Student: The target is the DUF2524 domain-containing protein: MAERQSLESYITQAEQAVEYAKEQLDLGMRQEHYNTMEYSDAQLQLEQAYNDLQTMQQHANDEQREQLNRARMAIRQLQHQMIITPH

The starting nanobody is: EVQLVESGGGLVQPGGSLRLSCAASGFTFSSYDMSWVRQAPGKGLEWIGTIDKGGDTFYNPSLKSLVTISRDNSKNTLYLQMNSLRAEDTATYYCAAFSLEIVDGSLDLTEYWGQGTTVTVSS

Computed backbone of the complex, before any changes:
């Protein structure tokens, strides 16, 4: 199995977790009341994706490392915004 | 006892700069993500930015060009550098520590907050 394909799958998984979390953040801001389990689930998916991306950095070349860093930064930014947003 | 103590606030003129410090004790500082959050009078909390335990920084896009966050793990201290201050930057500035862990398939969030330091930007 090619390492390039495995990295791309983790990036895709991270992008999906980010999109789901953005949906939950947007819902929380509009409704003020929502299922806390879904908000926690979004945070969990973000943290799982972050840890997977961190593991992949061990074998990343410079281009792959930049791609991984961008994904990791997007995850952290969203996680912290969700922490301070009333929900 | 965990303590986060902000300092360096005060009165500053528009266009000025200010450096805030947050002294941490009672926990392993180097293992926590650290954030700055502010609250203007009568407003909600606004996230300024975060520096994670690995030293990577994440900023509120609306503030990105105006602020710099740094940490010194040897001094257990978090810093916020603010430049080109305006009246709208008047707020109480809080230091916060966060730890996110997956425990038994669930996310465990630990958070500590300081008491805040007040910054007033006025002529």
């Amino acid at each position: 199995m090619a390492e390039r394909q495995s990295l791309e799958s983790y990036i895709t998984q991270a992008e999906q977790a980010v999109e789901y979390a953005k949906e939950q953040l947007d819902l929380g801001m509009r409704q003020e009341h929502y299922n806390t389990m879904e908000y926690s689930d979004a945070q969990l998916q973000l943290e799982q994706a972050y840890n997977d991306l961190q593991t992949m950095q061990q074998h990343a070349n410079d281009e792959q490392r930049e791609q991984l860093n961008r994904a990791r930064m997007a995850i952290r930014q969203l996680q912290h915004q969700m922490i301070i947003t009333p929900h | 006892e965990v303590q986060l103590v902000e300092s360096g606030g005060g009165l500053v003129q528009p266009g000025g700069s200010l450096r805030l410090s947050c002294a941490a004790s009672g926990f392993t500082f180097s293992s926590y993500d650290m954030s700055w959050v502010r609250q203007a009078p009568g407003k909600g909390l606004e996230w300024i930015g975060t520096i994670d335990k690995g030293g990577d920084t994440f900023y509120n896009p609306s503030l990105k060009s105006l602020v710099t966050i740094s940490r010194d793990n040897s001094k257990n201290t978090l810093y916020l550098q603010m430049n080109s201050l305006r009246a709208e930057d008047t707020a109480t500035y809080y230091c916060a520590a966060f730890s996110l862990e997956i425990v038994d398939g669930s996310l465990d969030l630990t958070e500590y907050w300081g008491q805040g330091t007040t910054v007033t930007v006025s002529s």

Tutor: Every structure and every verdict on binding here is computed rather than measured.

Student: Numbering each chain sequentially, the first round changes the binder's F to R at position 58, I to Y at position 102 and L to I at position 107. What happens?

Tutor: The design is predicted to bind far more weakly. Originally, F58 rests on the target's M73 and R76, while I102 and L107 cover its L44 and E47. The variant has no reliable placement, and no single mutation can be blamed.

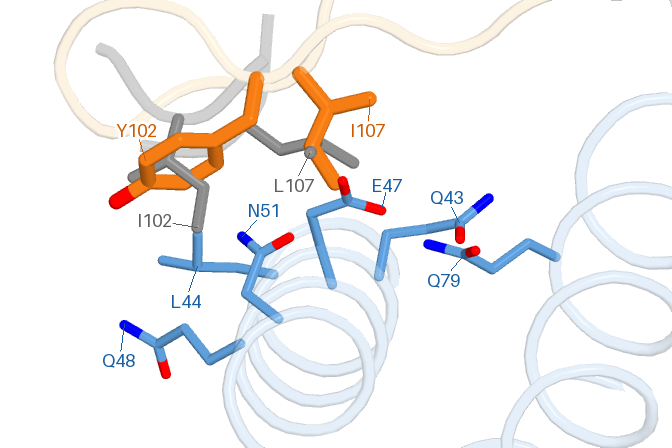
Binder mutations L to I at position 107 and I to Y at position 102, old side chains gray and new orange, with target L44, E47 and Q48 in blue. The close-ups each come from a single predicted structure, whose polar contacts are dashed; some don't hold up in repeat predictions, and the text doesn't count them.

Student: What about I to Y at position 102, G to A at position 105 and L to D at position 107?

Tutor: Together they are predicted to diminish binding. G105 only grazes the target's L44, whereas I102 and L107 lie against it. Disturbing that hydrophobic contact may be costly, but the new arrangement is too uncertain to tell.

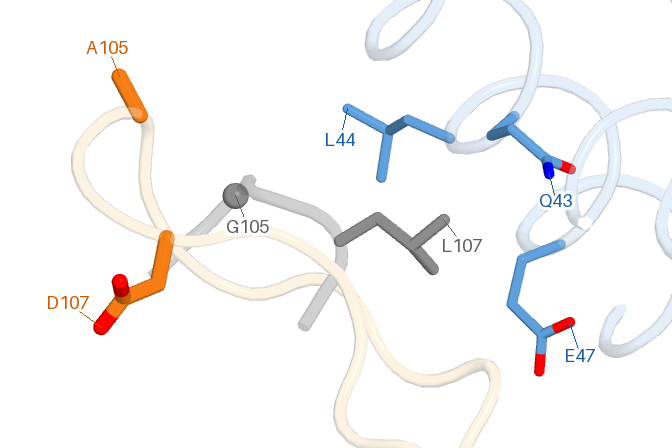
L to D at position 107 and G to A at position 105, overlaid on the earlier pose, with target Q43, L44 and E47.

Student: And L to I at position 100?

Tutor: Predicted binding is about unchanged. Isoleucine keeps leucine's contact with the target's E47 and adds Q79 and I83. Perhaps offsetting this, the binder's D33 loses its salt bridge to target R76, and D52 its hydrogen bond to target Y50. The starting design remains the incumbent.

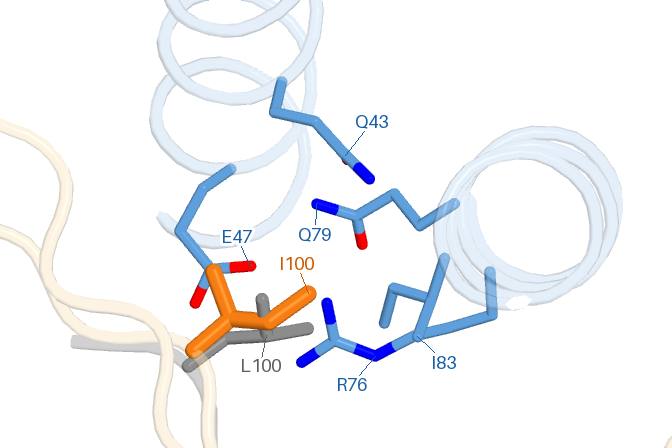
L to I at position 100, with target E47, Q79 and I83.

Student: How does T to Y at position 57 fare?

Tutor: It is predicted to boost binding and is carried forward. Both side chains merely brush the target's M73, so local contacts don't explain the gain. Elsewhere, the binder's L45 and L100 pick up target I84 and I83 respectively, while D33 loses its salt bridge.

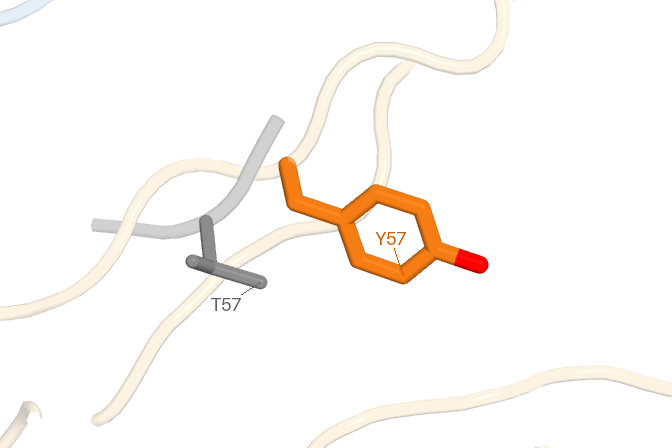
T to Y at position 57, with no target residue close enough to draw.

Student: On that incumbent, what does I to F at position 102 do?

Tutor: The model makes it less likely to bind. Isoleucine, in CDR3, sits against the target's L44, E47 and Q48; phenylalanine trades Q48 for Q43, and the binder's F98 loses target H80. The ring may be too bulky for this helical surface.

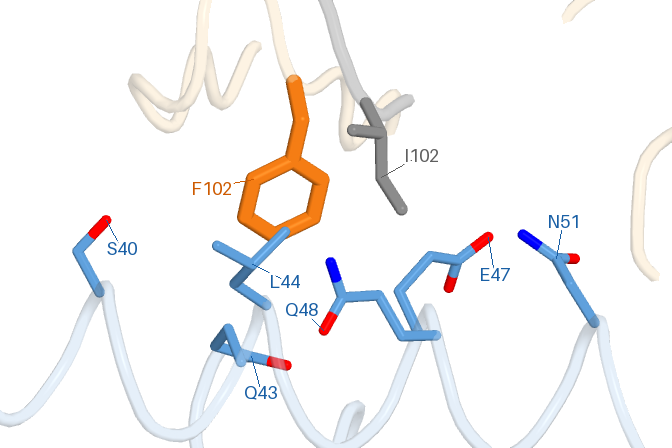
I to F at position 102, with target Q43, L44, E47 and Q48.

Student: And I to N at position 102?

Tutor: Expected binding stays about level, so I102 is retained. Asparagine keeps only the target's L44, but new contacts elsewhere may compensate, including a salt bridge from binder K53 to target E47.

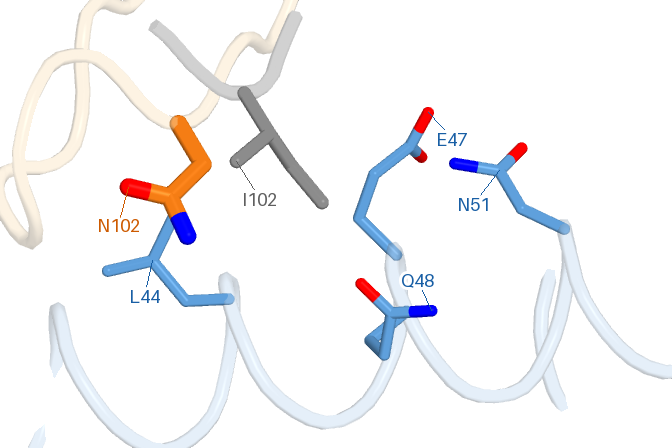
I to N at position 102, with target L44, E47 and Q48.

Student: What about Y to L at position 57?

Tutor: It is predicted to bind more weakly. Leucine, like tyrosine, hardly reaches the target's M73. The neighbouring F58 loses its contact with target Y50, so the effect may be indirect.

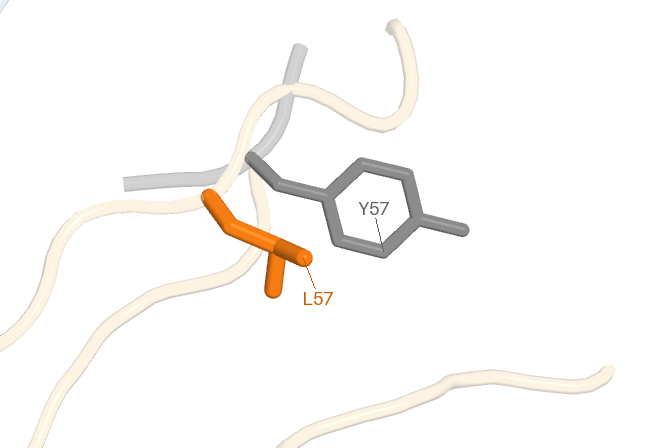
Y to L at position 57, with no target residue near enough to show.

Student: Suppose we take I to W at position 102?

Tutor: That is predicted to diminish binding sharply. Isoleucine's fit against the target's L44, E47 and Q48 gives way to an uncertain placement. With asparagine tolerated and phenylalanine unfavorable, size seems to matter more here than hydrophobicity.

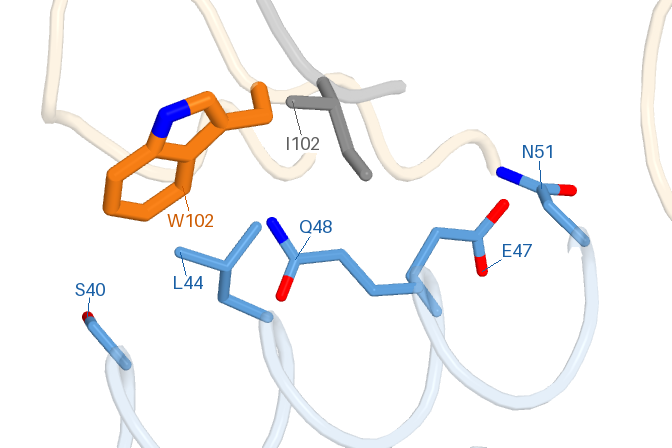
I to W at position 102, with target L44, E47 and Q48.

Student: What comes of D to K at position 33?

Tutor: By the model, the design is far less likely to bind. In the incumbent, D33 only skims the target's H80, and the lysine variant cannot be placed with confidence. Repulsion from target R76, the aspartate's earlier partner, is a plausible cause.

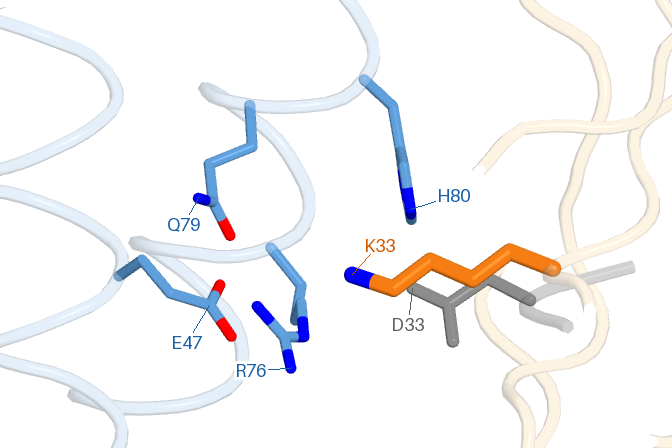
D to K at position 33, with target R76 and H80.

Student: And L to D at position 107 on its own?

Tutor: It is predicted to bind more weakly. Leucine lies against the target's Q43 and L44; aspartate keeps L44 and hydrogen-bonds to S40. Nearby contacts shuffle, with binder L100 losing target I83. The new bond probably cannot repay putting a charge beside a hydrophobic side chain.

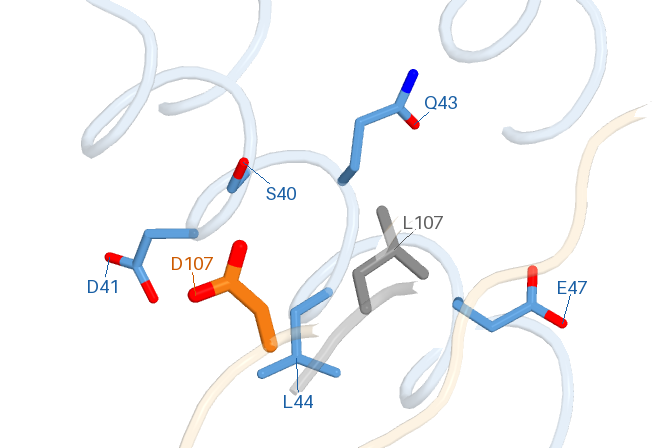
L to D at position 107, with target S40, Q43 and L44.

Student: How about E to L at position 111?

Tutor: This mutation is predicted to diminish binding. Leucine settles onto the target's I83, which glutamate scarcely reaches, and binder W47 gains target I84, though F58 loses target Y50. The contacts offer no clear explanation.

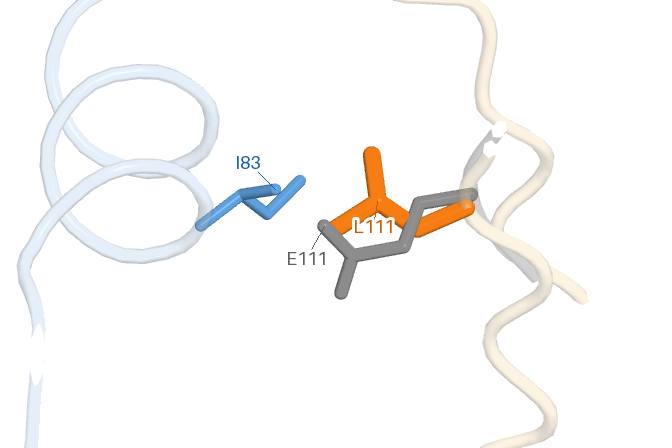
E to L at position 111, with target I83.

Student: What does L to F at position 100 give?

Tutor: It is predicted to bind more tightly and becomes the incumbent. Leucine touches the target's Q79 and I83; phenylalanine keeps both and extends to E47 and R76. Binder D33 and D52 gain salt bridges to target R76 and R72, and S35 a hydrogen bond to target H80. The broad ring may fill spare room and seat the neighbouring loops better.

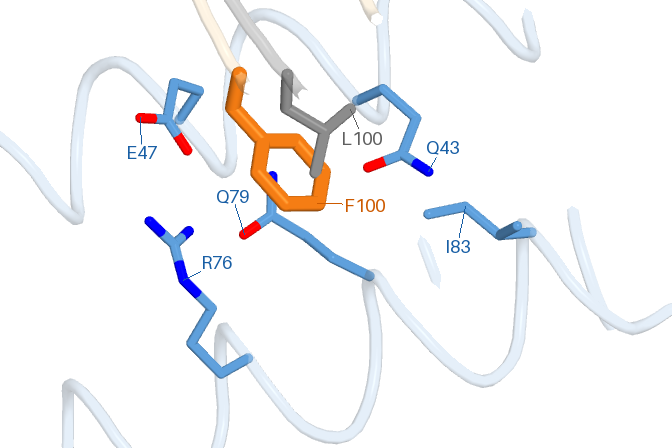
L to F at position 100, with target E47, R76, Q79 and I83.

Student: And S to R at position 35?

Tutor: The model rates it much less likely to bind. Arginine preserves serine's hydrogen bond to the target's H80 and also presses against that residue, but binder F98 loses H80 and P61 loses target M73. The long side chain probably crowds the site.

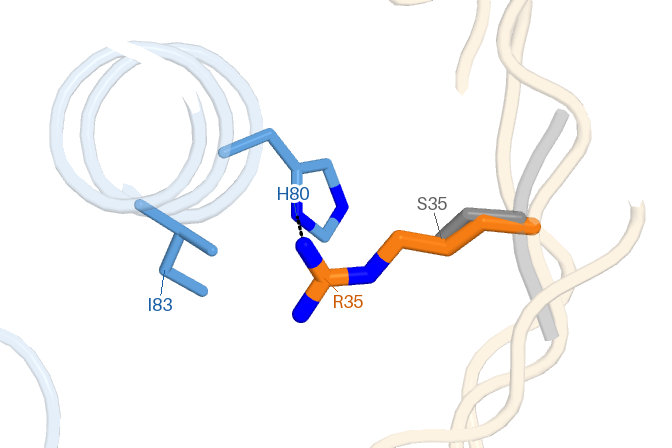
S to R at position 35, with target H80 and I83.

Student: This round combines D to E at position 52, D to Y at position 56 and F to K at position 58. What follows?

Tutor: It is predicted to bind far more weakly, and no dependable complex emerges. In the incumbent, both aspartates pair with the target's R72, D52 hydrogen-bonds to its Y50, and F58 lies across its R72, M73 and R76. Removing an acid and adding lysine beside those arginines looks unfavorable, though the individual effects can't be separated.

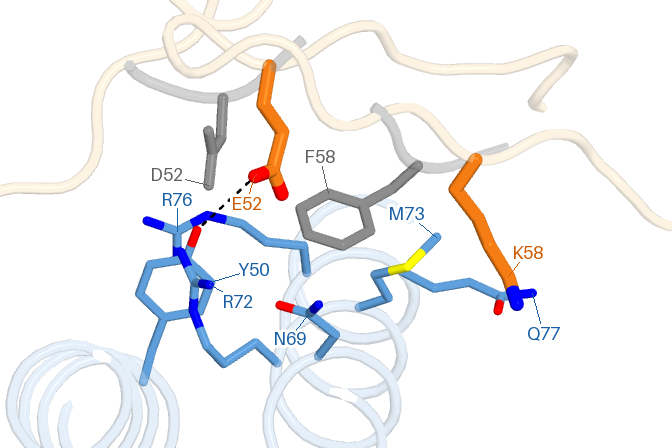
F to K at position 58 and D to E at position 52, with target Y50, R72, M73 and R76.

Student: What about S to N at position 35, K to E at position 53 and L to F at position 109?

Tutor: The set is predicted to diminish binding. N35 still hydrogen-bonds to the target's H80, F109 still meets its I83, and E53 removes a positive charge near its R76. These contacts leave the decline unexplained.

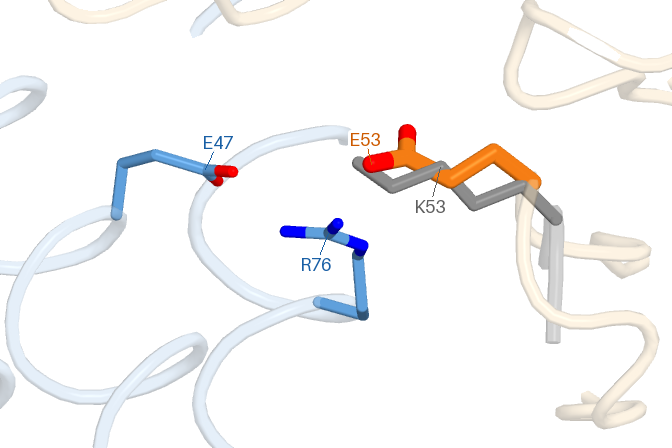
K to E at position 53, with target E47 and R76.

Student: And D to Q at position 33, G to E at position 54 and Y to D at position 57?

Tutor: The set is predicted to boost binding, and all three enter the incumbent. Q33 rests against the target's R76 instead of forming a salt bridge, and D52 loses its bridge to target R72. Position 54 still only grazes target Q54, and position 57 has no stable contact before or after. Added negative charge might suit the target's arginines, but no one mutation can be credited.

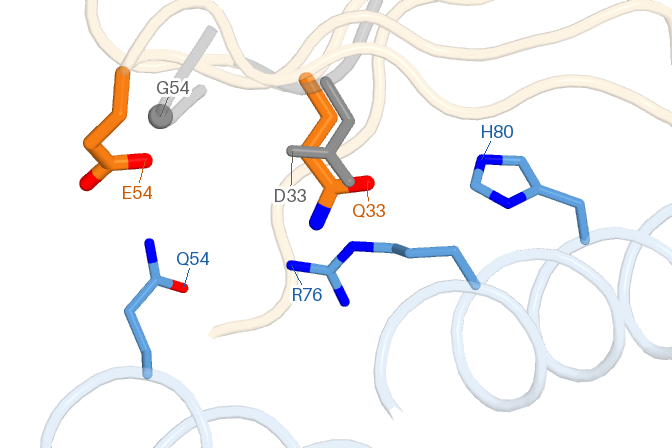
D to Q at position 33 and G to E at position 54, with target Q54, R76 and H80.

Student: How does F to E at position 100 fare?

Tutor: It is predicted to bind more weakly. Phenylalanine covers the target's E47, Q79 and I83. Glutamate gains a salt bridge to its R76 and a hydrogen bond to Q79, but abandons I83 and sits near the like-charged E47. Repulsion and lost packing probably outweigh the new bonds.

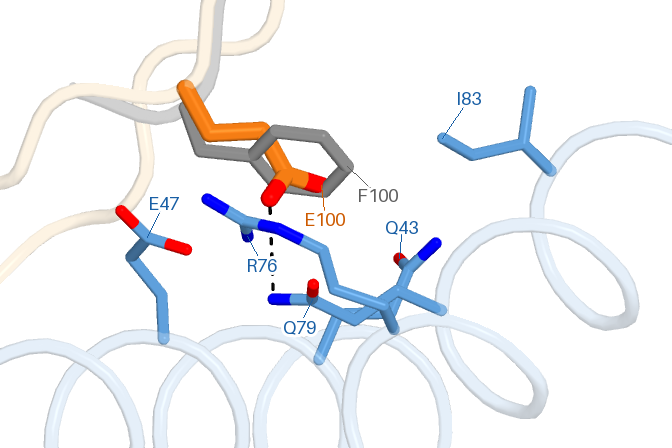
F to E at position 100, with target E47, R76, Q79 and I83.

Student: Which design is best overall?

Tutor: The incumbent carrying Q33, E54, D57 and F100: EVQLVESGGGLVQPGGSLRLSCAASGFTFSSYQMSWVRQAPGKGLEWIGTIDKEGDDFYNPSLKSLVTISRDNSKNTLYLQMNSLRAEDTATYYCAAFSFEIVDGSLDLTEYWGQGTTVTVSS

It is predicted to bind far more tightly than the start, with moderate confidence in the modelled interface.

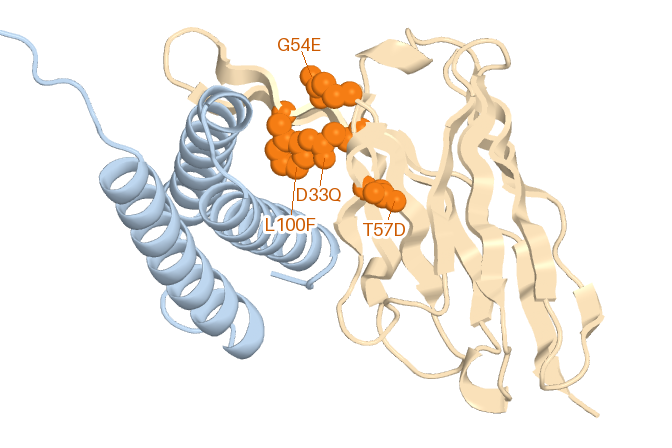
The final complex, target pale blue and binder pale orange, with side chains that differ from the start as orange spheres.

Student: So what does this target want from a binder?

Tutor: The predictions favor hydrophobic packing along its helices. That means an aromatic ring at binder position 100 against target E47, Q79 and I83, with a compact residue at 102 and leucine at 107 against target L44. The binder's W47, F98 and L109 cover the stretch around target H80 and I83, and V37, L45 and W113 meet target I84, though none of these is tested alone.

For polar contacts, they favor small hydrogen-bonding residues, S35 and T50, at target H80. They also favor keeping the acidic D52 and D56, with the aromatic F58, facing target Y50, R72 and R76.

They disfavor large rings at binder position 102, lysine at 33, arginine at 35, acids at 100 or 107, and leucine at 57 or 111. An added salt bridge or hydrogen bond does not by itself promise tighter predicted binding.